The surface that this nanobody covers on the phage gp6-like head-tail connector protein is made of a short helical stretch, the chain's C-terminal tail and a neighboring loop. It mixes aromatic rings and other nonpolar groups with charged side chains and exposed backbone.

Target sequence: MTILSVIDLKEHLNITEGTDDTLIASKIGAAEAWIAQFIGVALDDAETFPDGTPEPIKEAIRQLVAHLYENREATLVGISITDVSPGLFDLMAPYRVWEF

Starting nanobody: QVQLVESGGGLVQAGGSLRLSCAASGRTSRIGLMGWFRQAQGKEREFVATIAWKISRKYYTNSVKGRFTISRDDATNTVYLQMNSLKPEDTAIYYCAAADYRSPRRVDREEYYSYWGQGTQVTVSS

Predicted structure:
Amino acid sequence: MTILSVIDLKEHLNITEGTDDTLIASKIGAAEAWIAQFIGVALDDAETFPDGTPEPIKEAIRQLVAHLYENREATLVGISITDVSPGLFDLMAPYRVWEF
Amino acid sequence: QVQLVESGGGLVQAGGSLRLSCAASGRTSRIGLMGWFRQAQGKEREFVATIAWKISRKYYTNSVKGRFTISRDDATNTVYLQMNSLKPEDTAIYYCAAADYRSPRRVDREEYYSYWGQGTQVTVSS
Repeated sequence: MTILSVIDLKEHLNITEGTDDTLIASKIGAAEAWIAQFIGVALDDAETFPDGTPEPIKEAIRQLVAHLYENREATLVGISITDVSPGLFDLMAPYRVWEF
Repeated sequence: QVQLVESGGGLVQAGGSLRLSCAASGRTSRIGLMGWFRQAQGKEREFVATIAWKISRKYYTNSVKGRFTISRDDATNTVYLQMNSLKPEDTAIYYCAAADYRSPRRVDREEYYSYWGQGTQVTVSS
């Protein structure tokens, strides 16, 4: 179960057609996994986020999916994290899990 | 710039309790960690406890786990350190400190904390 749905992302991307639904679902899964790894916990982790996934993290998902959707060559090609928008980091950084 | 003001220090008997407060003002939206270090006479300053500002995670040095509790009041930008079962070895100047959310992700490195309070003395008599 993802944090955001294909419908949520189609609204963000201003897409009304169903042609790319499977592609968008794939990009949502990739984006959420990448952000979870960056943050260090699941995006719905109850201990870290007792009130649910923060709205800035949801916005980060939208922005990363938009990037992956617009900059994809093929569905089997890996993605480079280094091309992520500078604003994406500012959305996520306050929510990173800290370590000893 | 962030300003930090501690209060609540004092003299207490071993086994007693004390509650420290640290109020933050200024550009508090930049805070990633806010917590406490302490320095006993003749020793280096050491990490005690910190709380992540935007998430529900708290971090403690091993010697205070189970005895000290850090907490946060979002409405007042204030962090509290509840110190229970105090021991003479807890005697120190306690400093409130804050790290920018862009700092390296280490909680116990004082060099990563950019903002510091003036310190408050805690003395635990035997």

Residues are numbered sequentially along each chain, without an antibody scheme. All structures and binding effects here come from computer modelling, and none has been measured. Each variant is compared with its parent, the best design up to that point, and every swap is in the binder.

The first variant combines Leu33 to Pro in CDR1 with Arg57 to Tyr in CDR2. Leu33 rests against target Trp98, while Arg57 forms a salt bridge with target Asp45, hydrogen-bonds to Thr48 and touches Val97. The pair is disfavored by the calculation, and no reliable pose emerges. Proline may strain the backbone and tyrosine cannot form the salt bridge, but either could be responsible.

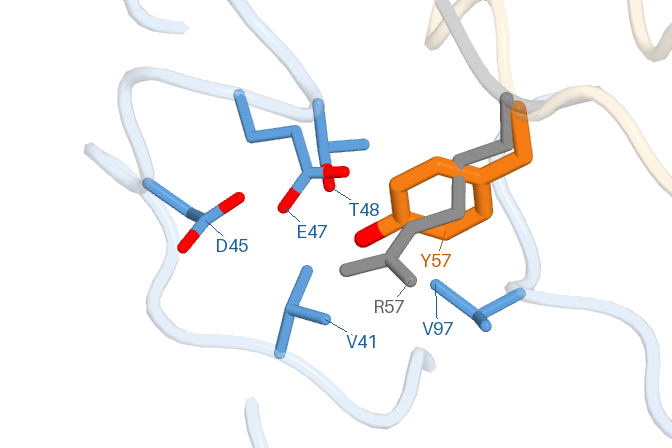
Arg57 to Tyr, overlaid on the parent's pose near target Asp45, Thr48 and Val97, with the old side chain gray, the new one orange and target residues blue. Here and below, any dashes link polar atoms that lie close in one sampled model; the text follows the consensus of the predictions, so the two can differ.

In CDR3, Tyr101 to Val comes with Val107 to Glu. The tyrosine lies on target Ala93 and Pro94; the valine touches target Trp98, Glu99 and Phe100 and pairs backbone to backbone with Glu99. Predicted affinity falls. The binding geometry is uncertain, though losing a broad ring and placing an acid beside target Glu99 are both plausible costs.

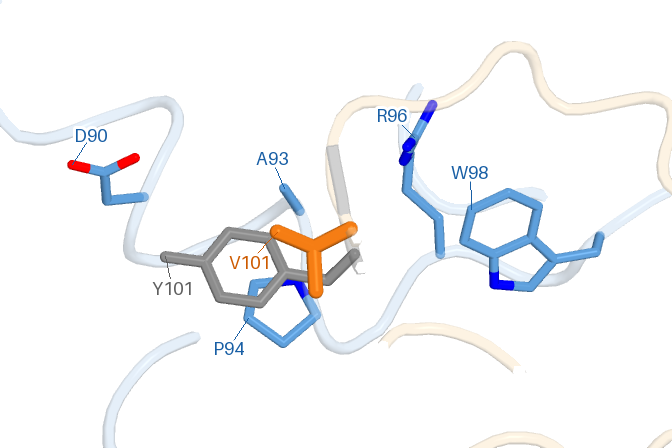
Tyr101 to Val beside target Ala93, Pro94 and Trp98.

Arg102 to His and Arg106 to Lys also lie in CDR3. Arg102 has a salt bridge to target Asp90, and Arg106 leans on target Glu99 and Phe100, hydrogen-bonding to the latter's backbone. The combination is predicted to be advantageous and becomes the parent. His102 settles against target Phe89, while Lys106 preserves the interactions with Phe100. Ring-to-ring contact may be worth more here than an exposed salt bridge, although this variant cannot separate the swaps.

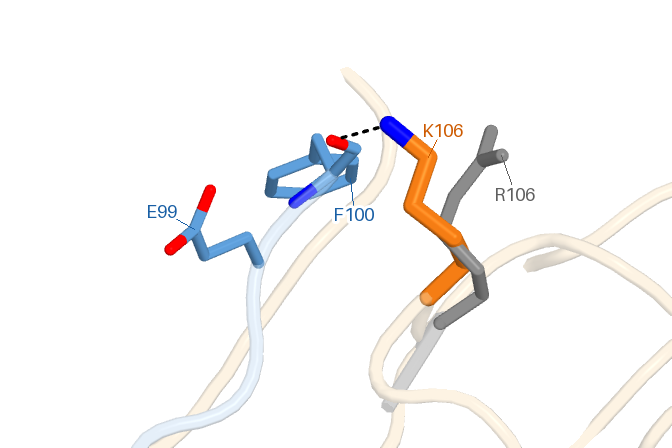
Arg106 to Lys beside target Glu99 and Phe100.

Lys54 to Met alters a CDR2 residue that lies across target Pro94 and Tyr95. The swap is expected to hurt and is not kept. Methionine touches the same residues, but binder Ser56 loses its backbone hydrogen bond to target Thr48 and its contact with Pro50. The cost may therefore come from a shift in the surrounding loop.

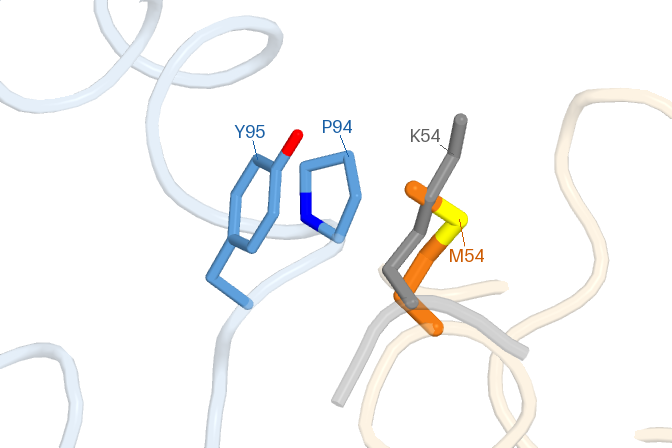
Lys54 to Met beside target Pro94 and Tyr95.

Leu33 to Trp puts a large ring where leucine meets target Trp98. This is predicted to be harmful. Trp33 still touches that tryptophan, and binder Ala99 and Ser103 join it, but binder Tyr59 loses its contact there and Lys106 no longer rests on target Phe100. The extra bulk seems to displace useful neighbors.

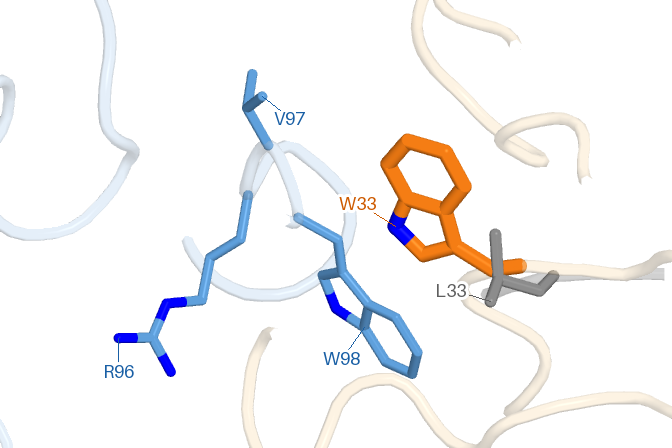
Leu33 to Trp near target Arg96, Val97 and Trp98.

His102 to Val is paired with Lys106 to Tyr. The histidine touches target Phe89, and the lysine lies on target Phe100 and bonds to its backbone. Predicted affinity falls sharply, leaving no trustworthy pose. Valine may be too short to reach Phe89, and tyrosine may suit the chain's acidic end less well than lysine; their shares of the loss are unknown.

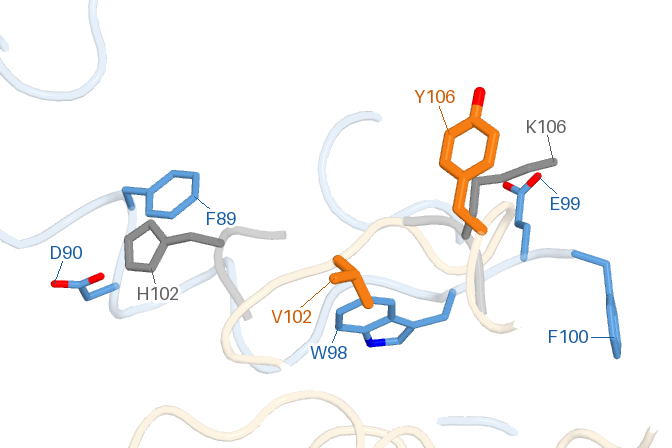
His102 to Val and Lys106 to Tyr, overlaid on the parent's pose near target Phe89, Asp90, Glu99 and Phe100.

Val107 to Tyr enlarges the side chain that sits against target Trp98, Glu99 and Phe100. The calculation disfavors it. Tyrosine retains these contacts and the backbone pairing, yet binder Phe47, in the framework, and Tyr59 both lose touch with target Phe100. A compact residue probably leaves room for these binder rings to close around the target's last side chain.

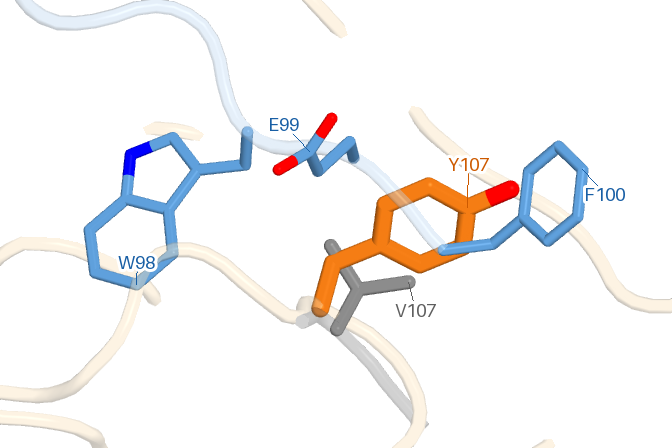
Val107 to Tyr beside target Trp98, Glu99 and Phe100.

Leu33 to Ala and Lys54 to Gly shorten the side chains that meet target Trp98 and the Pro94–Tyr95 pair, respectively. Together they are predicted to be damaging. Ala33 still reaches Trp98, but Gly54 only grazes Pro94. Binder Ile55 gains a backbone bond to target Pro94 while leaving Thr48 and Val97, and Ser56 loses its bond to target Thr48. As with methionine at 54, CDR2 appears to shift, though Ala33 may contribute.

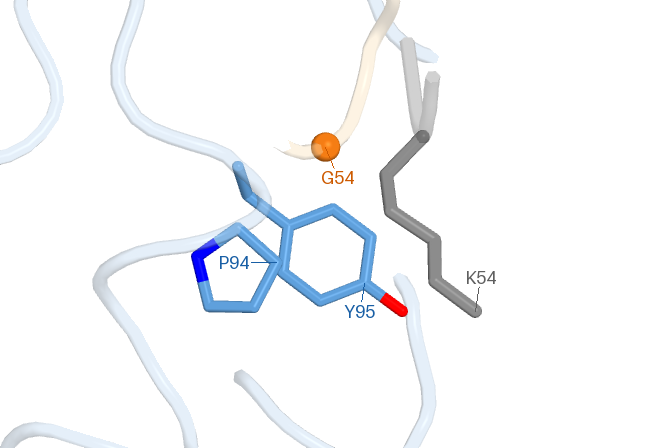
Lys54 to Gly beside target Pro94 and Tyr95.

Gly32 to Tyr adds a ring at a CDR1 position that only brushes target Trp98. The swap is strongly disfavored by the calculation, and the complex cannot be modelled with confidence. There may be no room for such a side chain, or the loop may need a backbone shape that glycine adopts most easily.

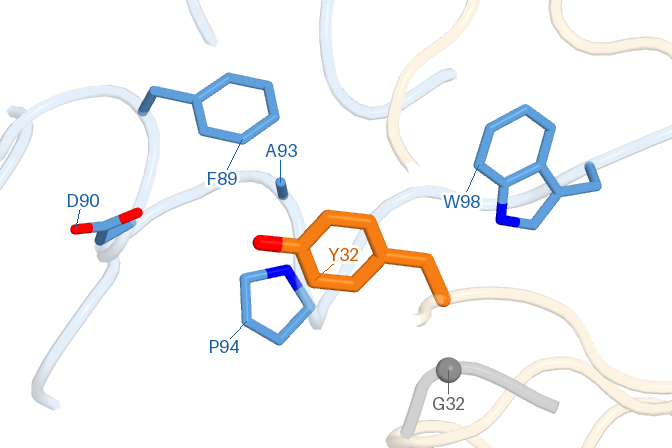
Gly32 to Tyr near target Ala93, Pro94 and Trp98.

Tyr101 to Phe is combined with Arg105 to Leu. Tyr101 covers target Ala93 and Pro94. Arg105 hydrogen-bonds to the backbone of target Ala93, pairs its own backbone with Glu99, and lies against Trp98 and the like-charged Arg96. The pair is predicted to be tolerated, with essentially no change, so the parent stays. Phe101 extends its contacts to target Asp90 and Trp98, while Leu105 keeps only the backbone pairing. Lost contacts may be offset by the ring's wider reach or by relief of charge repulsion.

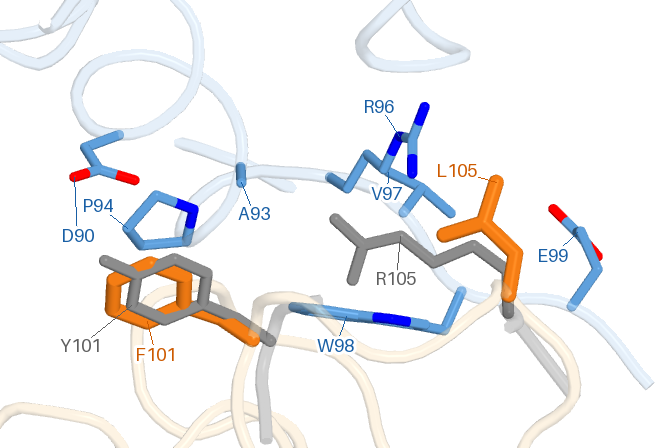
Tyr101 to Phe and Arg105 to Leu near target Ala93, Pro94, Arg96 and Trp98.

Gly32 to Trp and Ala52 to Phe, the latter in CDR2, replace small residues at the fringe of target Trp98. They are expected to hurt badly, and no dependable pose is found. Crowding would fit the earlier result with tyrosine at 32, but the effect of Phe52 alone remains unknown.

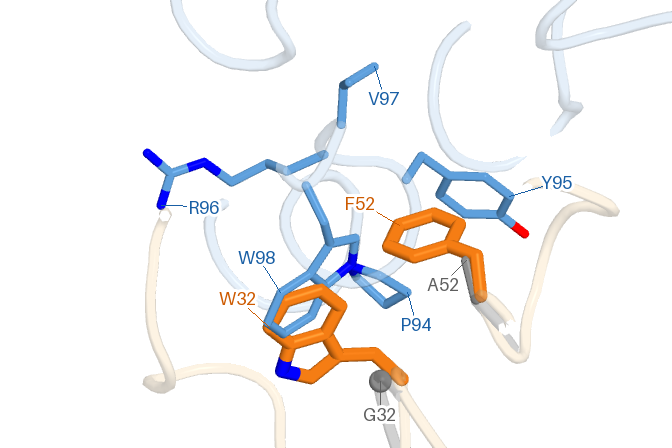
Gly32 to Trp and Ala52 to Phe, overlaid on the parent's pose near target Pro94, Tyr95 and Trp98.

Ile55 to Phe accompanies Val107 to Leu. Ile55, in CDR2, nestles among target Thr48, Tyr95 and Val97, and Val107 lies along target Trp98 to Phe100. Predicted affinity drops. Leu107 keeps the valine's contacts, whereas Phe55 merely skims target Thr48, Phe49 and Tyr95, and binder Ser56 and Arg57 lose contacts of their own. This suggests a poor fit for the ring, without clearing the leucine.

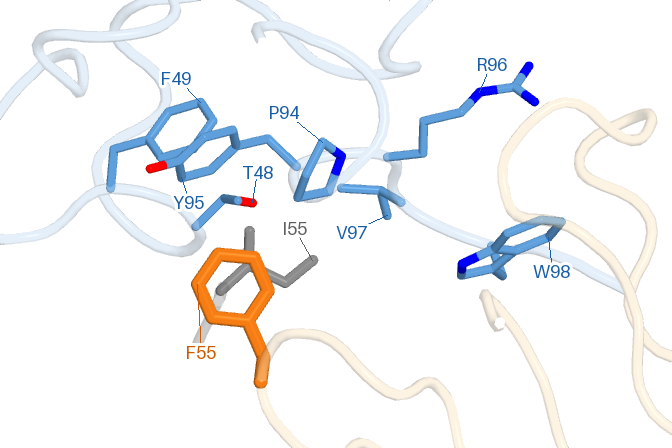
Ile55 to Phe among target Thr48, Phe49, Tyr95 and Val97.

Leu33 to Met and Arg57 to Lys are chemically conservative. In the parent, the leucine touches target Trp98, and the arginine bonds to target Thr48 and rests on Val97. The pair is predicted to be very damaging and yields no credible pose. Lysine keeps the charge and methionine the nonpolar character, so side-chain shape may matter at one or both sites.

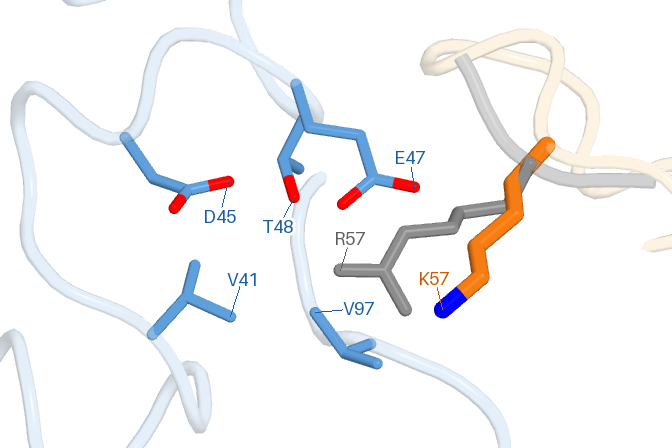
Arg57 to Lys, overlaid on the parent's pose near target Asp45, Thr48 and Val97.

Met34 to Val changes a CDR1 residue with no persistent contact with the target. The swap is favored by the calculation and is carried forward. Valine makes no lasting contact either, so the contacts do not explain the gain. This position usually points into a nanobody's core, where it could influence how the neighboring loop sits.

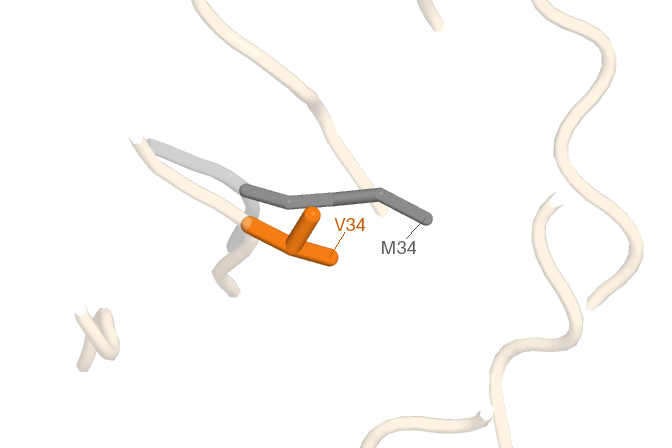
Met34 to Val, with no target residue close enough to be drawn.

Ile55 to Arg and Tyr101 to Lys introduce positive charges. Ile55 now touches target Thr48, Phe49, Tyr95 and Val97, while Tyr101 covers target Ala93 and Pro94 and hydrogen-bonds to Asp90. Predicted affinity falls steeply, and the binder's placement becomes uncertain. Both sites are largely nonpolar, so burying a charge at either is a likely penalty.

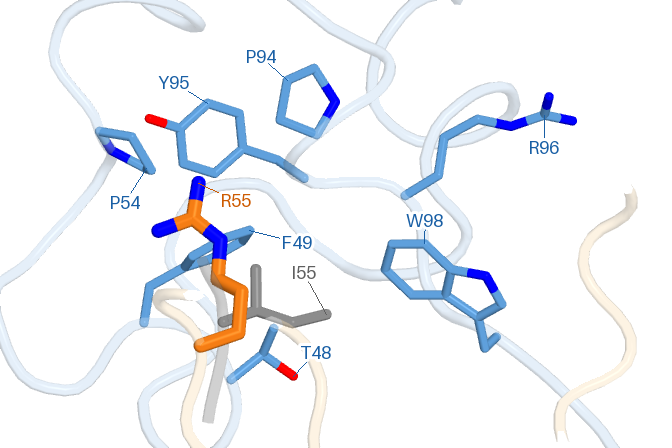
Ile55 to Arg, overlaid on the parent's pose near target Thr48, Phe49 and Tyr95.

His102 to Arg restores the starting residue where histidine now touches target Phe89 and hydrogen-bonds to Asp90. The reversal is predicted to be harmful, so histidine stays. Arginine reaches Phe89 but makes no bond to Asp90, and binder Ile55 and Ser56 lose interactions with the target loop around Thr48. Made alone, this swap supports a preference for histidine, perhaps because its compact ring serves both neighbors without shifting the binder.

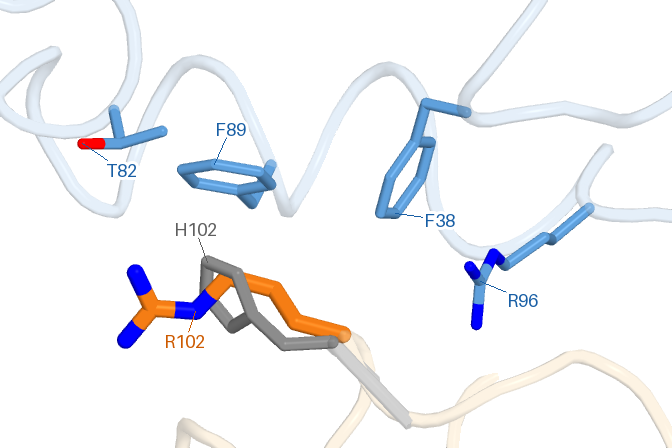
His102 to Arg near target Phe89 and Arg96, with the parent overlaid on the variant's pose.

Ser56 to Asn in CDR2 is joined by Arg105 to Tyr. Ser56 touches target Thr48 and Pro50 and pairs with the backbone of Thr48. Arg105 lies on target Arg96 and Trp98 and bonds to the backbone at Ala93, Arg96 and Glu99. The pair is predicted to be helpful and is kept. Asn56 preserves the serine's contacts and adds a hydrogen bond to the backbone of target Glu47. Tyr105 still covers Arg96 and Trp98 and bonds to Ala93 and Glu99, now without a like charge beside Arg96. Unlike the earlier leucine, it sheds the charge while retaining the packing, but either swap could supply the gain.

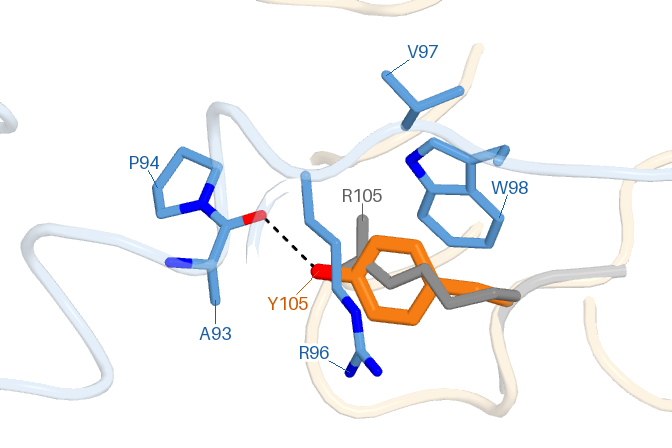
Arg105 to Tyr near target Ala93, Arg96 and Trp98.

This variant is the best overall, carrying Met34 to Val, Ser56 to Asn, Arg102 to His, Arg105 to Tyr and Arg106 to Lys. The calculation favors it strongly over the starting nanobody and models its interface with confidence.

Final nanobody: QVQLVESGGGLVQAGGSLRLSCAASGRTSRIGLVGWFRQAQGKEREFVATIAWKINRKYYTNSVKGRFTISRDDATNTVYLQMNSLKPEDTAIYYCAAADYHSPYKVDREEYYSYWGQGTQVTVSS

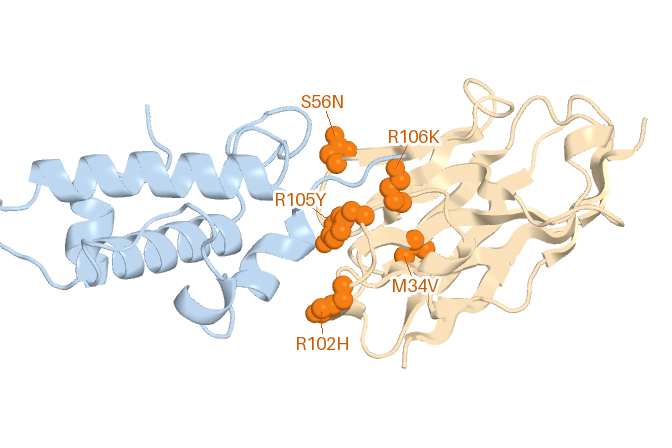
The whole final complex, with the target pale blue, the binder pale orange and side chains that differ from the start as orange spheres.

The predictions favor a binder that closely surrounds the target's tail. Target Trp98 is met by binder Leu33, Tyr59, Ala99, Tyr105 and Val107, and target Phe100 by binder Phe47, Tyr59, Lys106, Val107 and Asp108. Backbone pairing from positions 105 and 107 to target Glu99 runs between them. Here the preferred residues are glycine at 32, a medium-sized nonpolar one at 33 and a compact one at 107, with valine behind the interface at 34.

Along the target helix, the predictions favor an aromatic ring at binder position 101 and histidine at 102, near target Phe89. Beside target Arg96, a neutral ring that can hydrogen-bond appears suitable at 105. In CDR2 they favor keeping Lys54 over target Pro94 and Tyr95, a branched nonpolar residue at 55, and Asn56 and Arg57 bonding to the target loop. The preferences at 55, 56, 57, 101, 105 and 106 rest on paired swaps and are less certain. The changes to avoid, by these calculations, are added bulk around target Trp98 and Phe100, charges on nonpolar patches, and swaps that keep their own contacts at the expense of their neighbors'.